Client: Which surface of the target does this binder cover?

Consultant: The target is a CopZ zinc binding domain-containing protein from a Rhodospirillaceae bacterium. The binder covers a patch of short helices and loops, with exposed aromatic side chains on one side and a mostly polar stretch on the other.

Client: Here is the target sequence: MTEDSHSCCSSTPKTQPKKLPCPSHGGNCNEVALSTLNQHIKQPWELGFHDRRYFFCDDAACDVVYFADDGWQAGQGDVRTPVGQKDATGAATLCYCFGVTRRDVLADPAIKKYVMDQTKNKACACSTQNPSGLCCLKNFPK

And here is the starting design, a 66-residue minibinder: GEERRRRRRQRRIEIIQMLKLMIYLIREVMRMAKNMPDEERKKYIKKFIRFLIRELKLIEELLEEQ

Predicted structure:
């Protein structure tokens, strides 16, 4: 059923390492597209036009949200979008396309099916709307 | 097929979001630049214009994949 939205959830193949360690907490982080970064950074015109790779830090305790392979980094204060992976509360956004929070899913387990169905009826833009660039369905609790 | 139709819808959503962001950012940049000295304003606006050109080229590429 979720196969149809898989293009939103897929990462592109790389010839270089797929992950790099976060400069702050040290854990491996997934690469994120510049187009995604531009949607969420407060002042994307200040990024410049560097030939570099960008990564998203999903660690809940870490203030770093994005970093690059050349040492550039951005914390939560540099990002316009509330990052659900950094928010332990019920207000945390799990699905940016449909505005679904952790509280919503915990209160009604059928919300995951709703999001899946809505994704089938509308194009999902998780690659840009989700700060991680990844499919939001993977953020839902089981 | 239906997968192709879903991909086209996804691209339209992405394009709309990129356009909405650009409109918002244009307003913010104009407000910030309004109070800048002339030389600083010129450099600031040039940097922003280069960003907009890059974004518009990306939108054009997304449209041409039909």
């Amino acid at each position: 059923m979720t196969e149809d939205s898989h293009s939103c959830c897929s990462s592109t193949p790389k010839t270089q390492p797929k992950k790099l360690p976060c400069p702050s907490h040290g854990g491996n982080c997934n690469e994120v597209a510049l187009s995604t970064l531009n949607q969420h950074i407060k002042q994307p015109w200040e990024l410049g036009f560097h030939d570099r790779r960008y990564f998203f830090c999903d660690d809940a305790a870490c203030d770093v949200v994005y970093f690059a392979d050349d040492g550039w980094q951005a914390g939560q204060g540099d990002v316009r979008t509330p990052v659900g992976q950094k928010d332990a509360t019920g207000a945390a956004t799990l699905c940016y396309c449909f505005g679904v929070t952790r509280r919503d899913v915990l209160a009604d387990p059928a919300i995951k099916k709703y999001v899946m169905d809505q994704t089938k009826n509308k194009a999902c833009a998780c690659s840009t709307q989700n700060p991680s660039g990844l499919c939001c369905l993977k953020n839902f609790p089981k | 097929g239906e997968e192709r139709r879903r991909r086209r819808r996804q691209r339209r959503i992405e394009i709309i979001q990129m356009l909405k962001l650009m409109i918002y950012l244009i307003r913010e940049v104009m407000r910030m630049a309004k109070n800048m000295p002339d030389e600083e304003r010129k450099k600031y606006i040039k940097k922003f214009i280069r960003f907009l050109i890059r974004e518009l080229k990306l939108i054009e590429e997304l449209l041409e994949e039909q």

Consultant: All structures and outcomes here are computed, and no affinity is measured. The binder's first helix runs from target N121 through Q129 and on to Q39, P44 and W45. Its second helix meets target N38, P44, W45, E46 and F49. Each design is compared with the baseline, the best design so far.

Client: What happens with E14Q and R54I?

Consultant: Predicted affinity stays about the same. In the first helix, Q14 trades glutamate's hydrogen bond to target S127 for contact with T128. In the second, I54 rests against target F49, as arginine does. Either both changes are tolerated or their effects cancel.

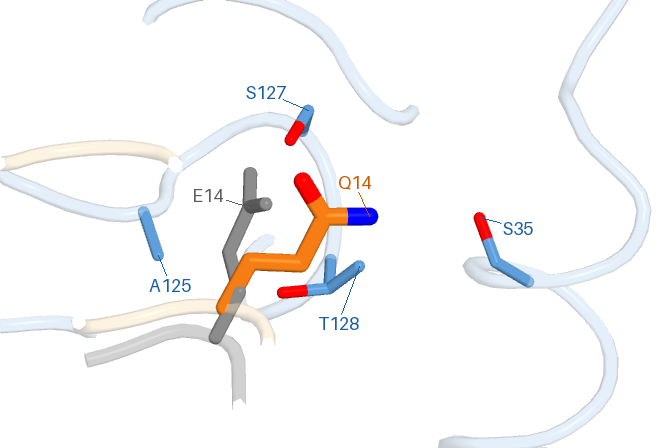
E14Q near target S35, A125, S127 and T128, with the old side chain gray, the new one orange and target residues blue. Each close-up shows one of several predicted models, with close polar atoms joined by dashes; the discussion ignores those that don't recur across predictions.

Client: And Q17M with Y24W, both in the first helix?

Consultant: The modelled interaction gets weaker. M17 keeps glutamine's contact with target Q129, and W24 leans on target R80, which tyrosine only grazes. An indole can pair well with arginine, so the contacts do not explain the loss.

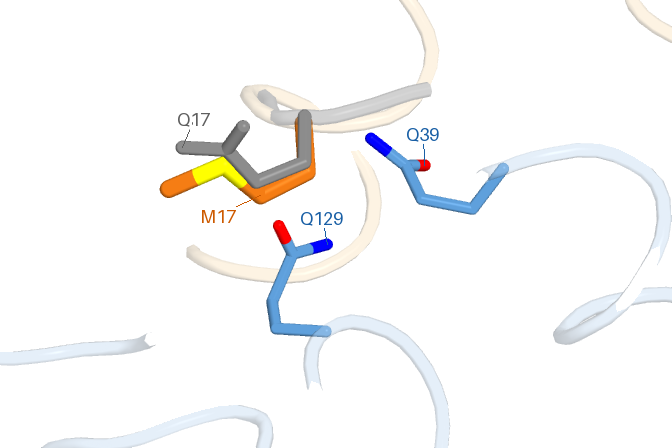
Q17M beside target Q39 and Q129.

Client: What about Q17S alone?

Consultant: Computed binding is essentially unchanged. The short serine hydrogen-bonds to target Q129 where glutamine lies against it, suggesting that this position does not need a long side chain. The starting design remains the baseline.

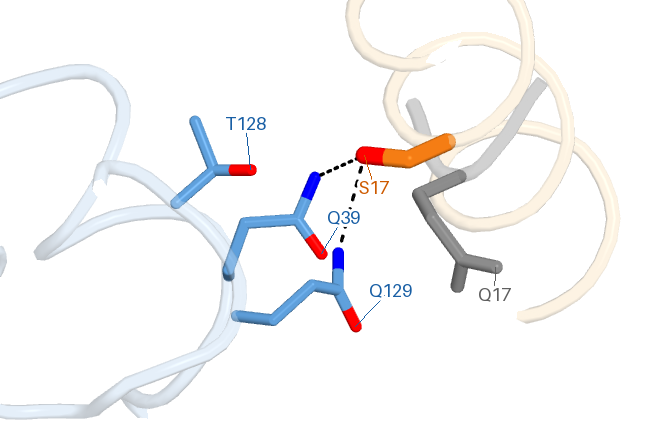
Q17S with target Q39, T128 and Q129.

Client: How does F51Q fare, in the second helix?

Consultant: Predicted affinity falls sharply. Binder F51 nestles against target N38, P44 and W45, and with glutamine there the complex cannot be placed reliably. Proline and tryptophan offer broad nonpolar faces, which a flexible amide probably covers much less well than a phenyl ring.

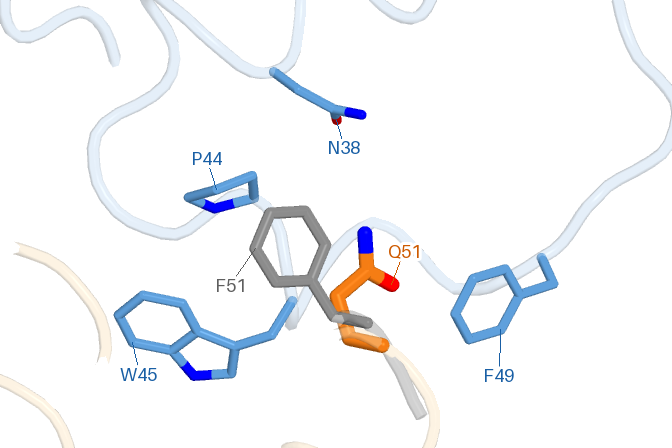
F51Q overlaid on the baseline pose, with target N38, P44, W45 and F49.

Client: Suppose F51Q comes with M32L and R54V?

Consultant: The predicted effect is strongly negative. In the baseline, binder M32 touches target W45 and binder R54 touches target F49, but this design has no dependable placement. F51Q alone does similar damage, so we learn only that the other changes fail to rescue it.

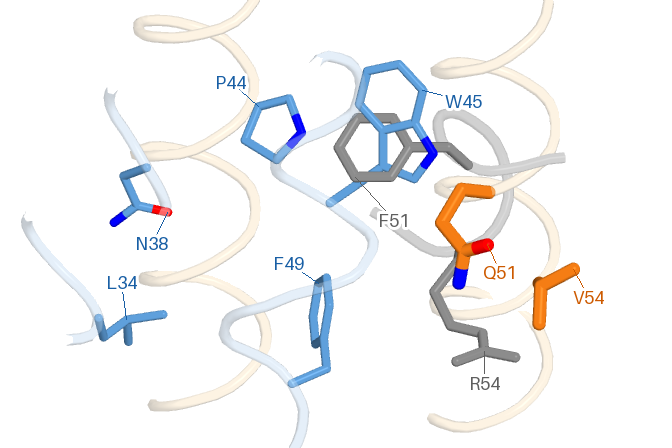
F51Q and R54V among target L34, N38, P44, W45 and F49.

Client: What does E14W do?

Consultant: Computed binding goes down. Glutamate's hydrogen bond to target S127 disappears, and tryptophan merely brushes A125, S127 and T128. These small residues seem to offer a bulky ring little in return for the lost bond.

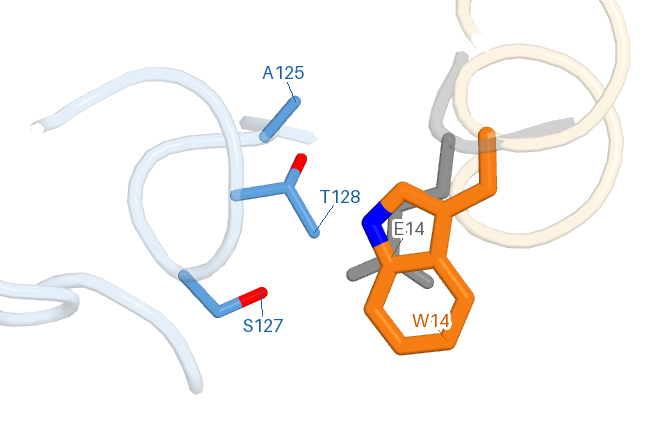
E14W next to target A125, S127 and T128.

Client: And R9E, E14L and V29Q, all along the first helix?

Consultant: Together they weaken the modelled interaction. E9 loses arginine's hydrogen bond to the backbone of target N121 and hardly reaches A123. L14 cannot hydrogen-bond to target S127 and only skims S35 and T128. Q29 still meets target W45, while binder R50 leaves target F49. The lost hydrogen bonds are plausible causes, but no change is isolated.

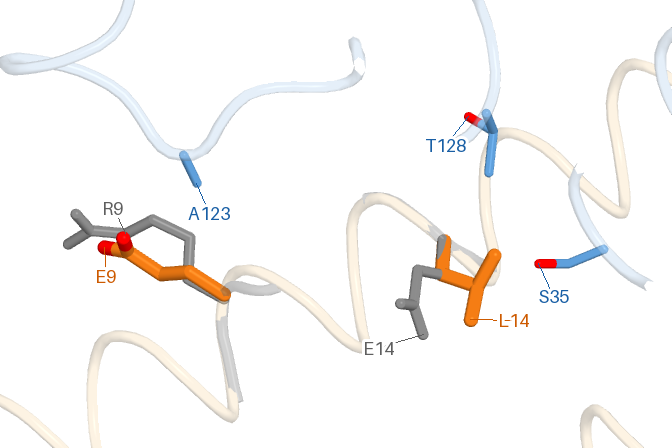
R9E and E14L near target S35, A123 and T128, with the old binder superposed on the new pose.

Client: What comes of R54Q?

Consultant: Predicted affinity rises, and this becomes the baseline. Q54 keeps the contact with target F49 and adds L34, although binder R9 loses its hydrogen bond to the target backbone. The shorter, uncharged side chain may settle more easily between those nonpolar neighbors.

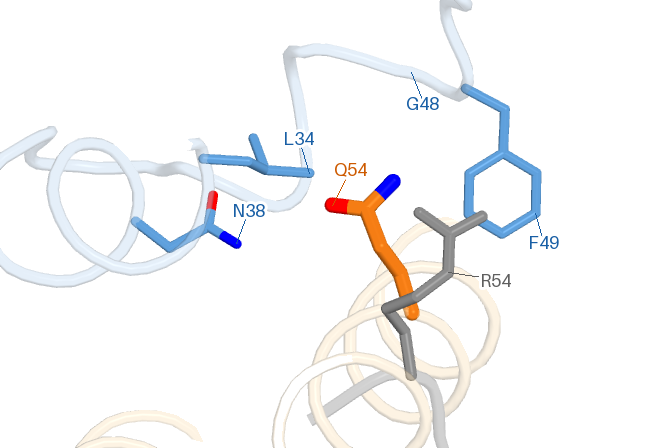
R54Q with target L34, N38, G48 and F49.

Client: With Q54 in place, how about F51T?

Consultant: The modelled interaction gets much weaker. No reliable arrangement replaces the one with phenylalanine against target N38, P44 and W45. Threonine is short and partly polar, and probably leaves that surface uncovered.

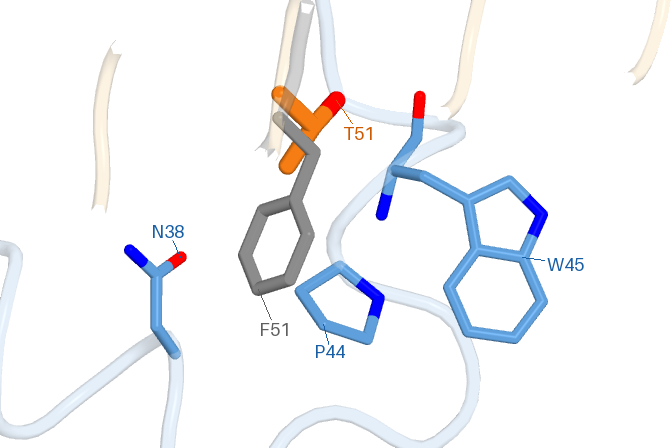
F51T overlaid on the baseline pose, beside target N38, P44 and W45.

Client: What about the neighboring changes Q54S and E55R?

Consultant: The predicted effect is negative. S54 no longer holds against target L34 and F49, and R55 gives up glutamate's hydrogen bond to target N38. Binder I13 and R50 also lose contacts. New links to target N121 and K122, including a salt bridge from binder E3, apparently do not compensate.

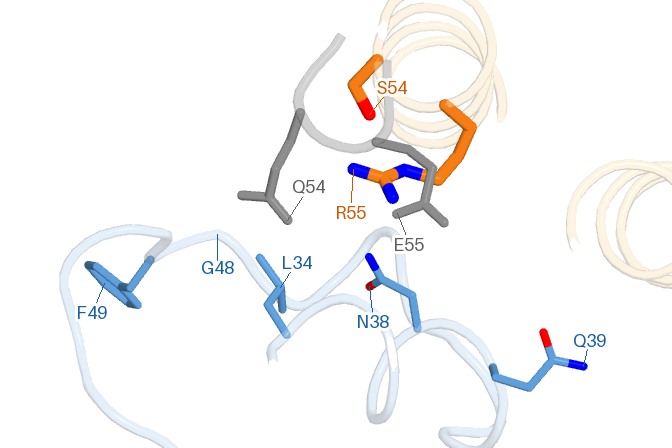
Q54S and E55R near target L34, N38, Q39, G48 and F49.

Client: And E55R with Q17K and M32F?

Consultant: Computed binding goes down steeply. In this baseline, binder Q17 meets target Q129, binder M32 grazes target Q43, and binder E55 hydrogen-bonds to target N38. The new design's position is too uncertain to trace contacts. Extra positive charge on an already basic binder might matter, as might the new ring.

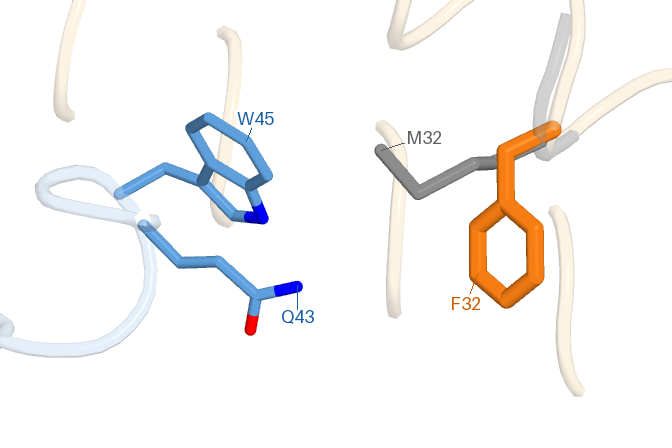
M32F overlaid on the baseline pose, near target Q43 and W45.

Client: How do I13E, L21I and F51Y work out?

Consultant: There is a large fall in predicted affinity, with no trustworthy docking arrangement. I13E puts a charge where isoleucine meets target A123 and A125, L21I reshapes the side chain facing target Q39, and F51Y adds a hydroxyl to the ring by target P44 and W45. Any of these could contribute, so tyrosine itself is not ruled out.

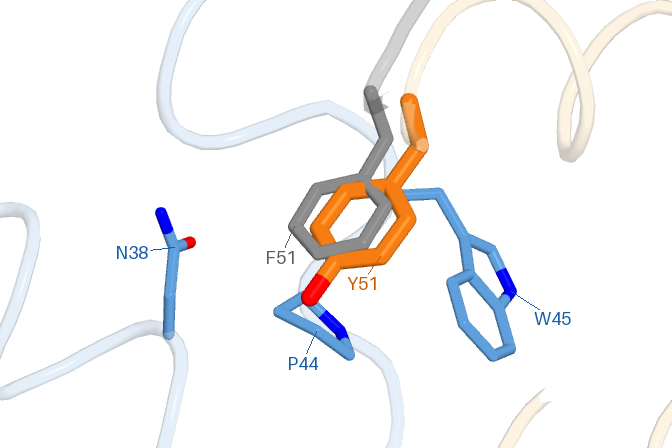
F51Y with target N38, P44 and W45.

Client: What about E14D, L21W and E55D?

Consultant: Their predicted effect is heavily negative, and the binder's placement is unresolved. Aspartate keeps the charge but shortens the reach, perhaps too much for the hydrogen bonds to target S127 and N38. Tryptophan could also crowd target Q39, where leucine fits.

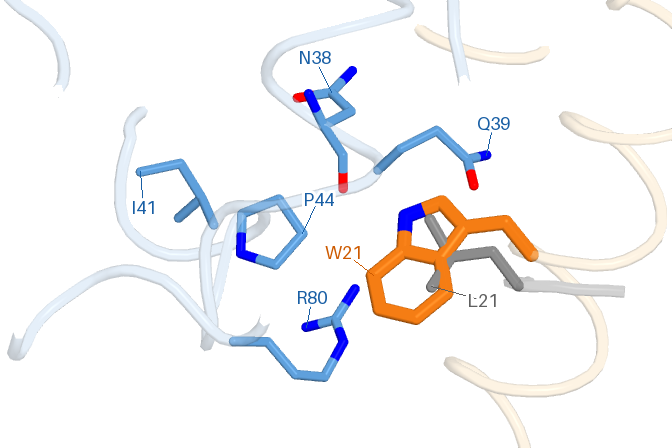
L21W overlaid on the baseline pose, among target N38, Q39, I41, P44 and R80.

Client: And M18Y with F51A?

Consultant: The modelled interaction becomes far weaker, leaving no credible pose. Tyrosine replaces a methionine lying against target S35, while alanine removes the ring against target N38, P44 and W45. Losing that ring fits the earlier results at binder position 51, though M18Y may contribute too.

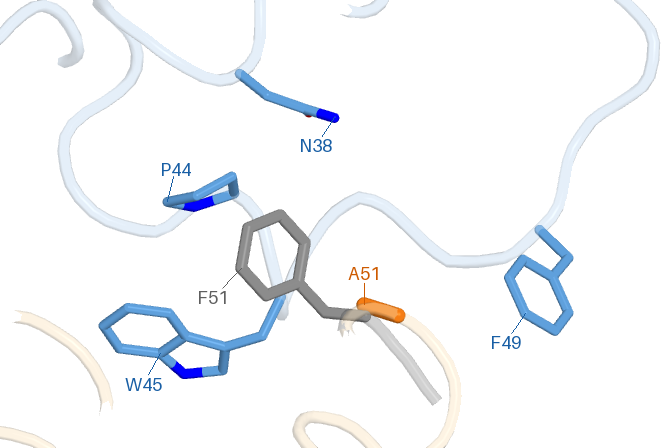
F51A overlaid on the baseline pose, with target N38, P44, W45 and F49.

Client: What happens with Q17A and L21N?

Consultant: Computed binding goes up, and both changes join the baseline. A17 still touches target Q129. N21 keeps leucine's contact with target Q39 and adds hydrogen bonds to R80 and the backbone of N38. An amide both donates and accepts hydrogen bonds, which plausibly suits this polar spot, though neither change is tested alone. Binder R9 also regains its bond to target N121, and binder Q10 and E14 meet target K122 and T128, respectively.

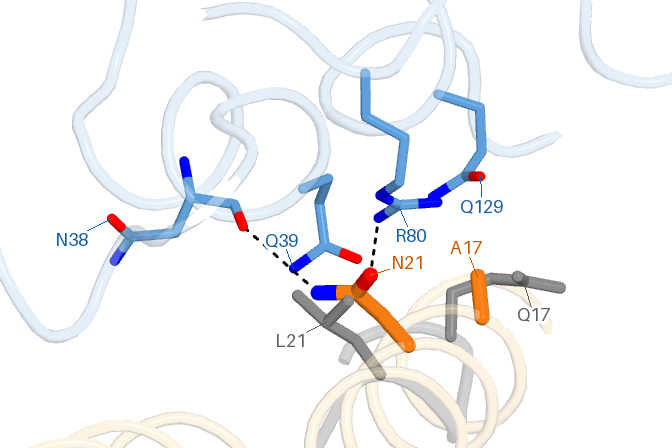
L21N and Q17A with target N38, Q39, R80 and Q129.

Client: What about R6L and Q10L, near the start of the first helix?

Consultant: Predicted affinity falls a long way. Binder R6 lies against target N121 and K122, but L6 finds no lasting partner, and L10 meets target A123 where glutamine meets K122. The hydrogen bond from binder R9 goes, as does the contact between binder A17 and target Q129. This exposed edge may favor long polar side chains.

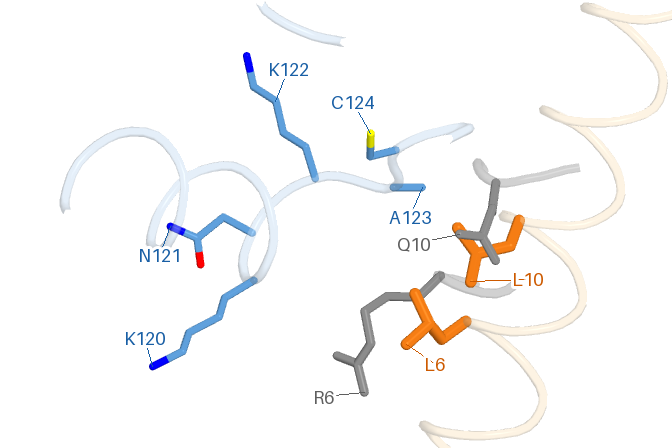
Q10L and R6L beside target K120, N121, K122, A123 and C124.

Client: And R9E, A17V and N21Y?

Consultant: The predicted effect is markedly negative. E9 touches target K122 but lacks arginine's bond to the N121 backbone, and V17 meets target T128 instead of Q129. Y21 retains target Q39 and the hydrogen bond to R80, but not the bond to the N38 backbone. Binder Q10, E14 and Y24 lose contacts too, suggesting that the first helix sits less well overall.

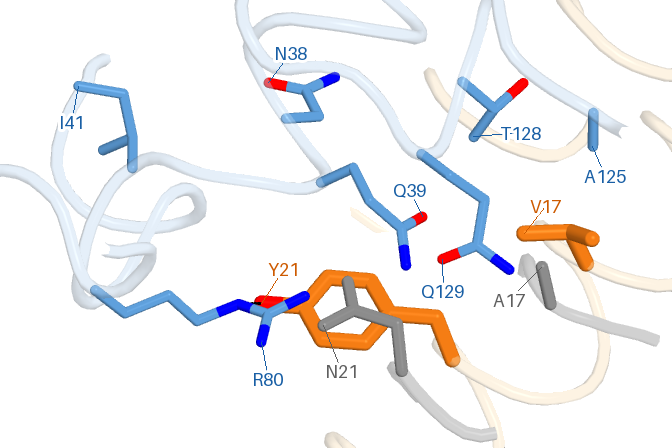
N21Y and A17V among target N38, Q39, I41, R80, A125, T128 and Q129.

Client: How do R12M, I13N and V29F fare?

Consultant: The modelled interaction gets stronger, and all three are carried forward. Binder position 12 has no regular target partner either way. N13 only skims target K122 through A125, where isoleucine rests on A123 and C124. F29 keeps valine's contact with target W45, perhaps with a broader surface. Binder E14 gains contact with target A125 and S127, and binder M18 with target T128, while binder R9 and A17 lose target A123 and Q129, respectively. No single change can take the credit.

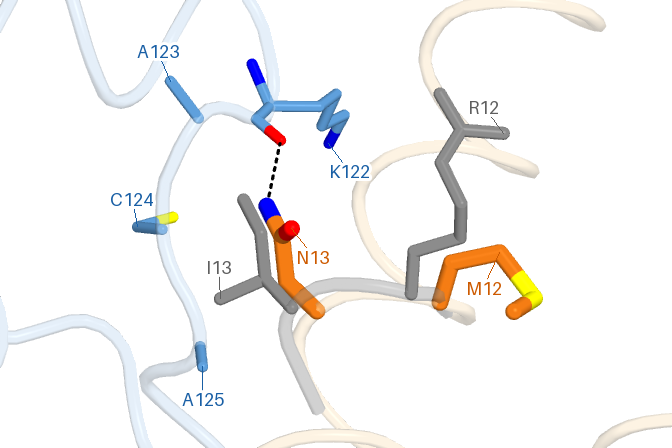
I13N and R12M near target K122, A123, C124 and A125.

Client: Which design is best overall?

Consultant: That last one, carrying R12M, I13N, Q17A, L21N, V29F and R54Q. Its predicted affinity is far above the starting design's, and its interface is modelled with confidence.

Its sequence is: GEERRRRRRQRMNEIIAMLKNMIYLIREFMRMAKNMPDEERKKYIKKFIRFLIQELKLIEELLEEQ

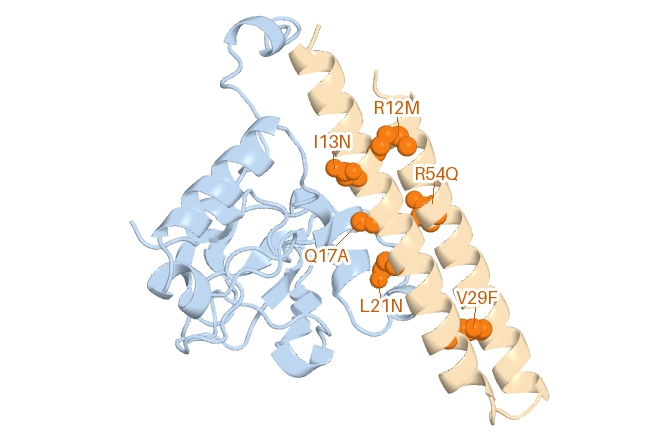
The final complex, with the target pale blue, the binder pale orange and side chains that differ from the start as orange spheres.

Client: So what does this target want from a binder?

Consultant: The predictions favor nonpolar and aromatic cover for target P44 and W45, supplied by binder L25, F29, Y44, F48 and F51, with binder K47 forming a salt bridge to target E46 alongside. The evidence is clearest for F51, where glutamine or threonine alone sharply lowers computed binding.

Elsewhere they mostly favor polar side chains of the right reach. Binder N21 links target N38 and R80, binder E55 hydrogen-bonds to target N38 and Q39, and binder E14 hydrogen-bonds to target S127 and T128. Glutamine beats arginine at binder position 54, beside target F49, and position 17 can be small. Binder R6, R9 and Q10 hold the edge at target N121 and K122.

They argue against losing the ring at binder position 51, putting tryptophan at 14, or placing leucines at both 6 and 10. Charge reversals at 9 or 55 and bulky rings at 21 also look unfavorable, though these appear only alongside other changes.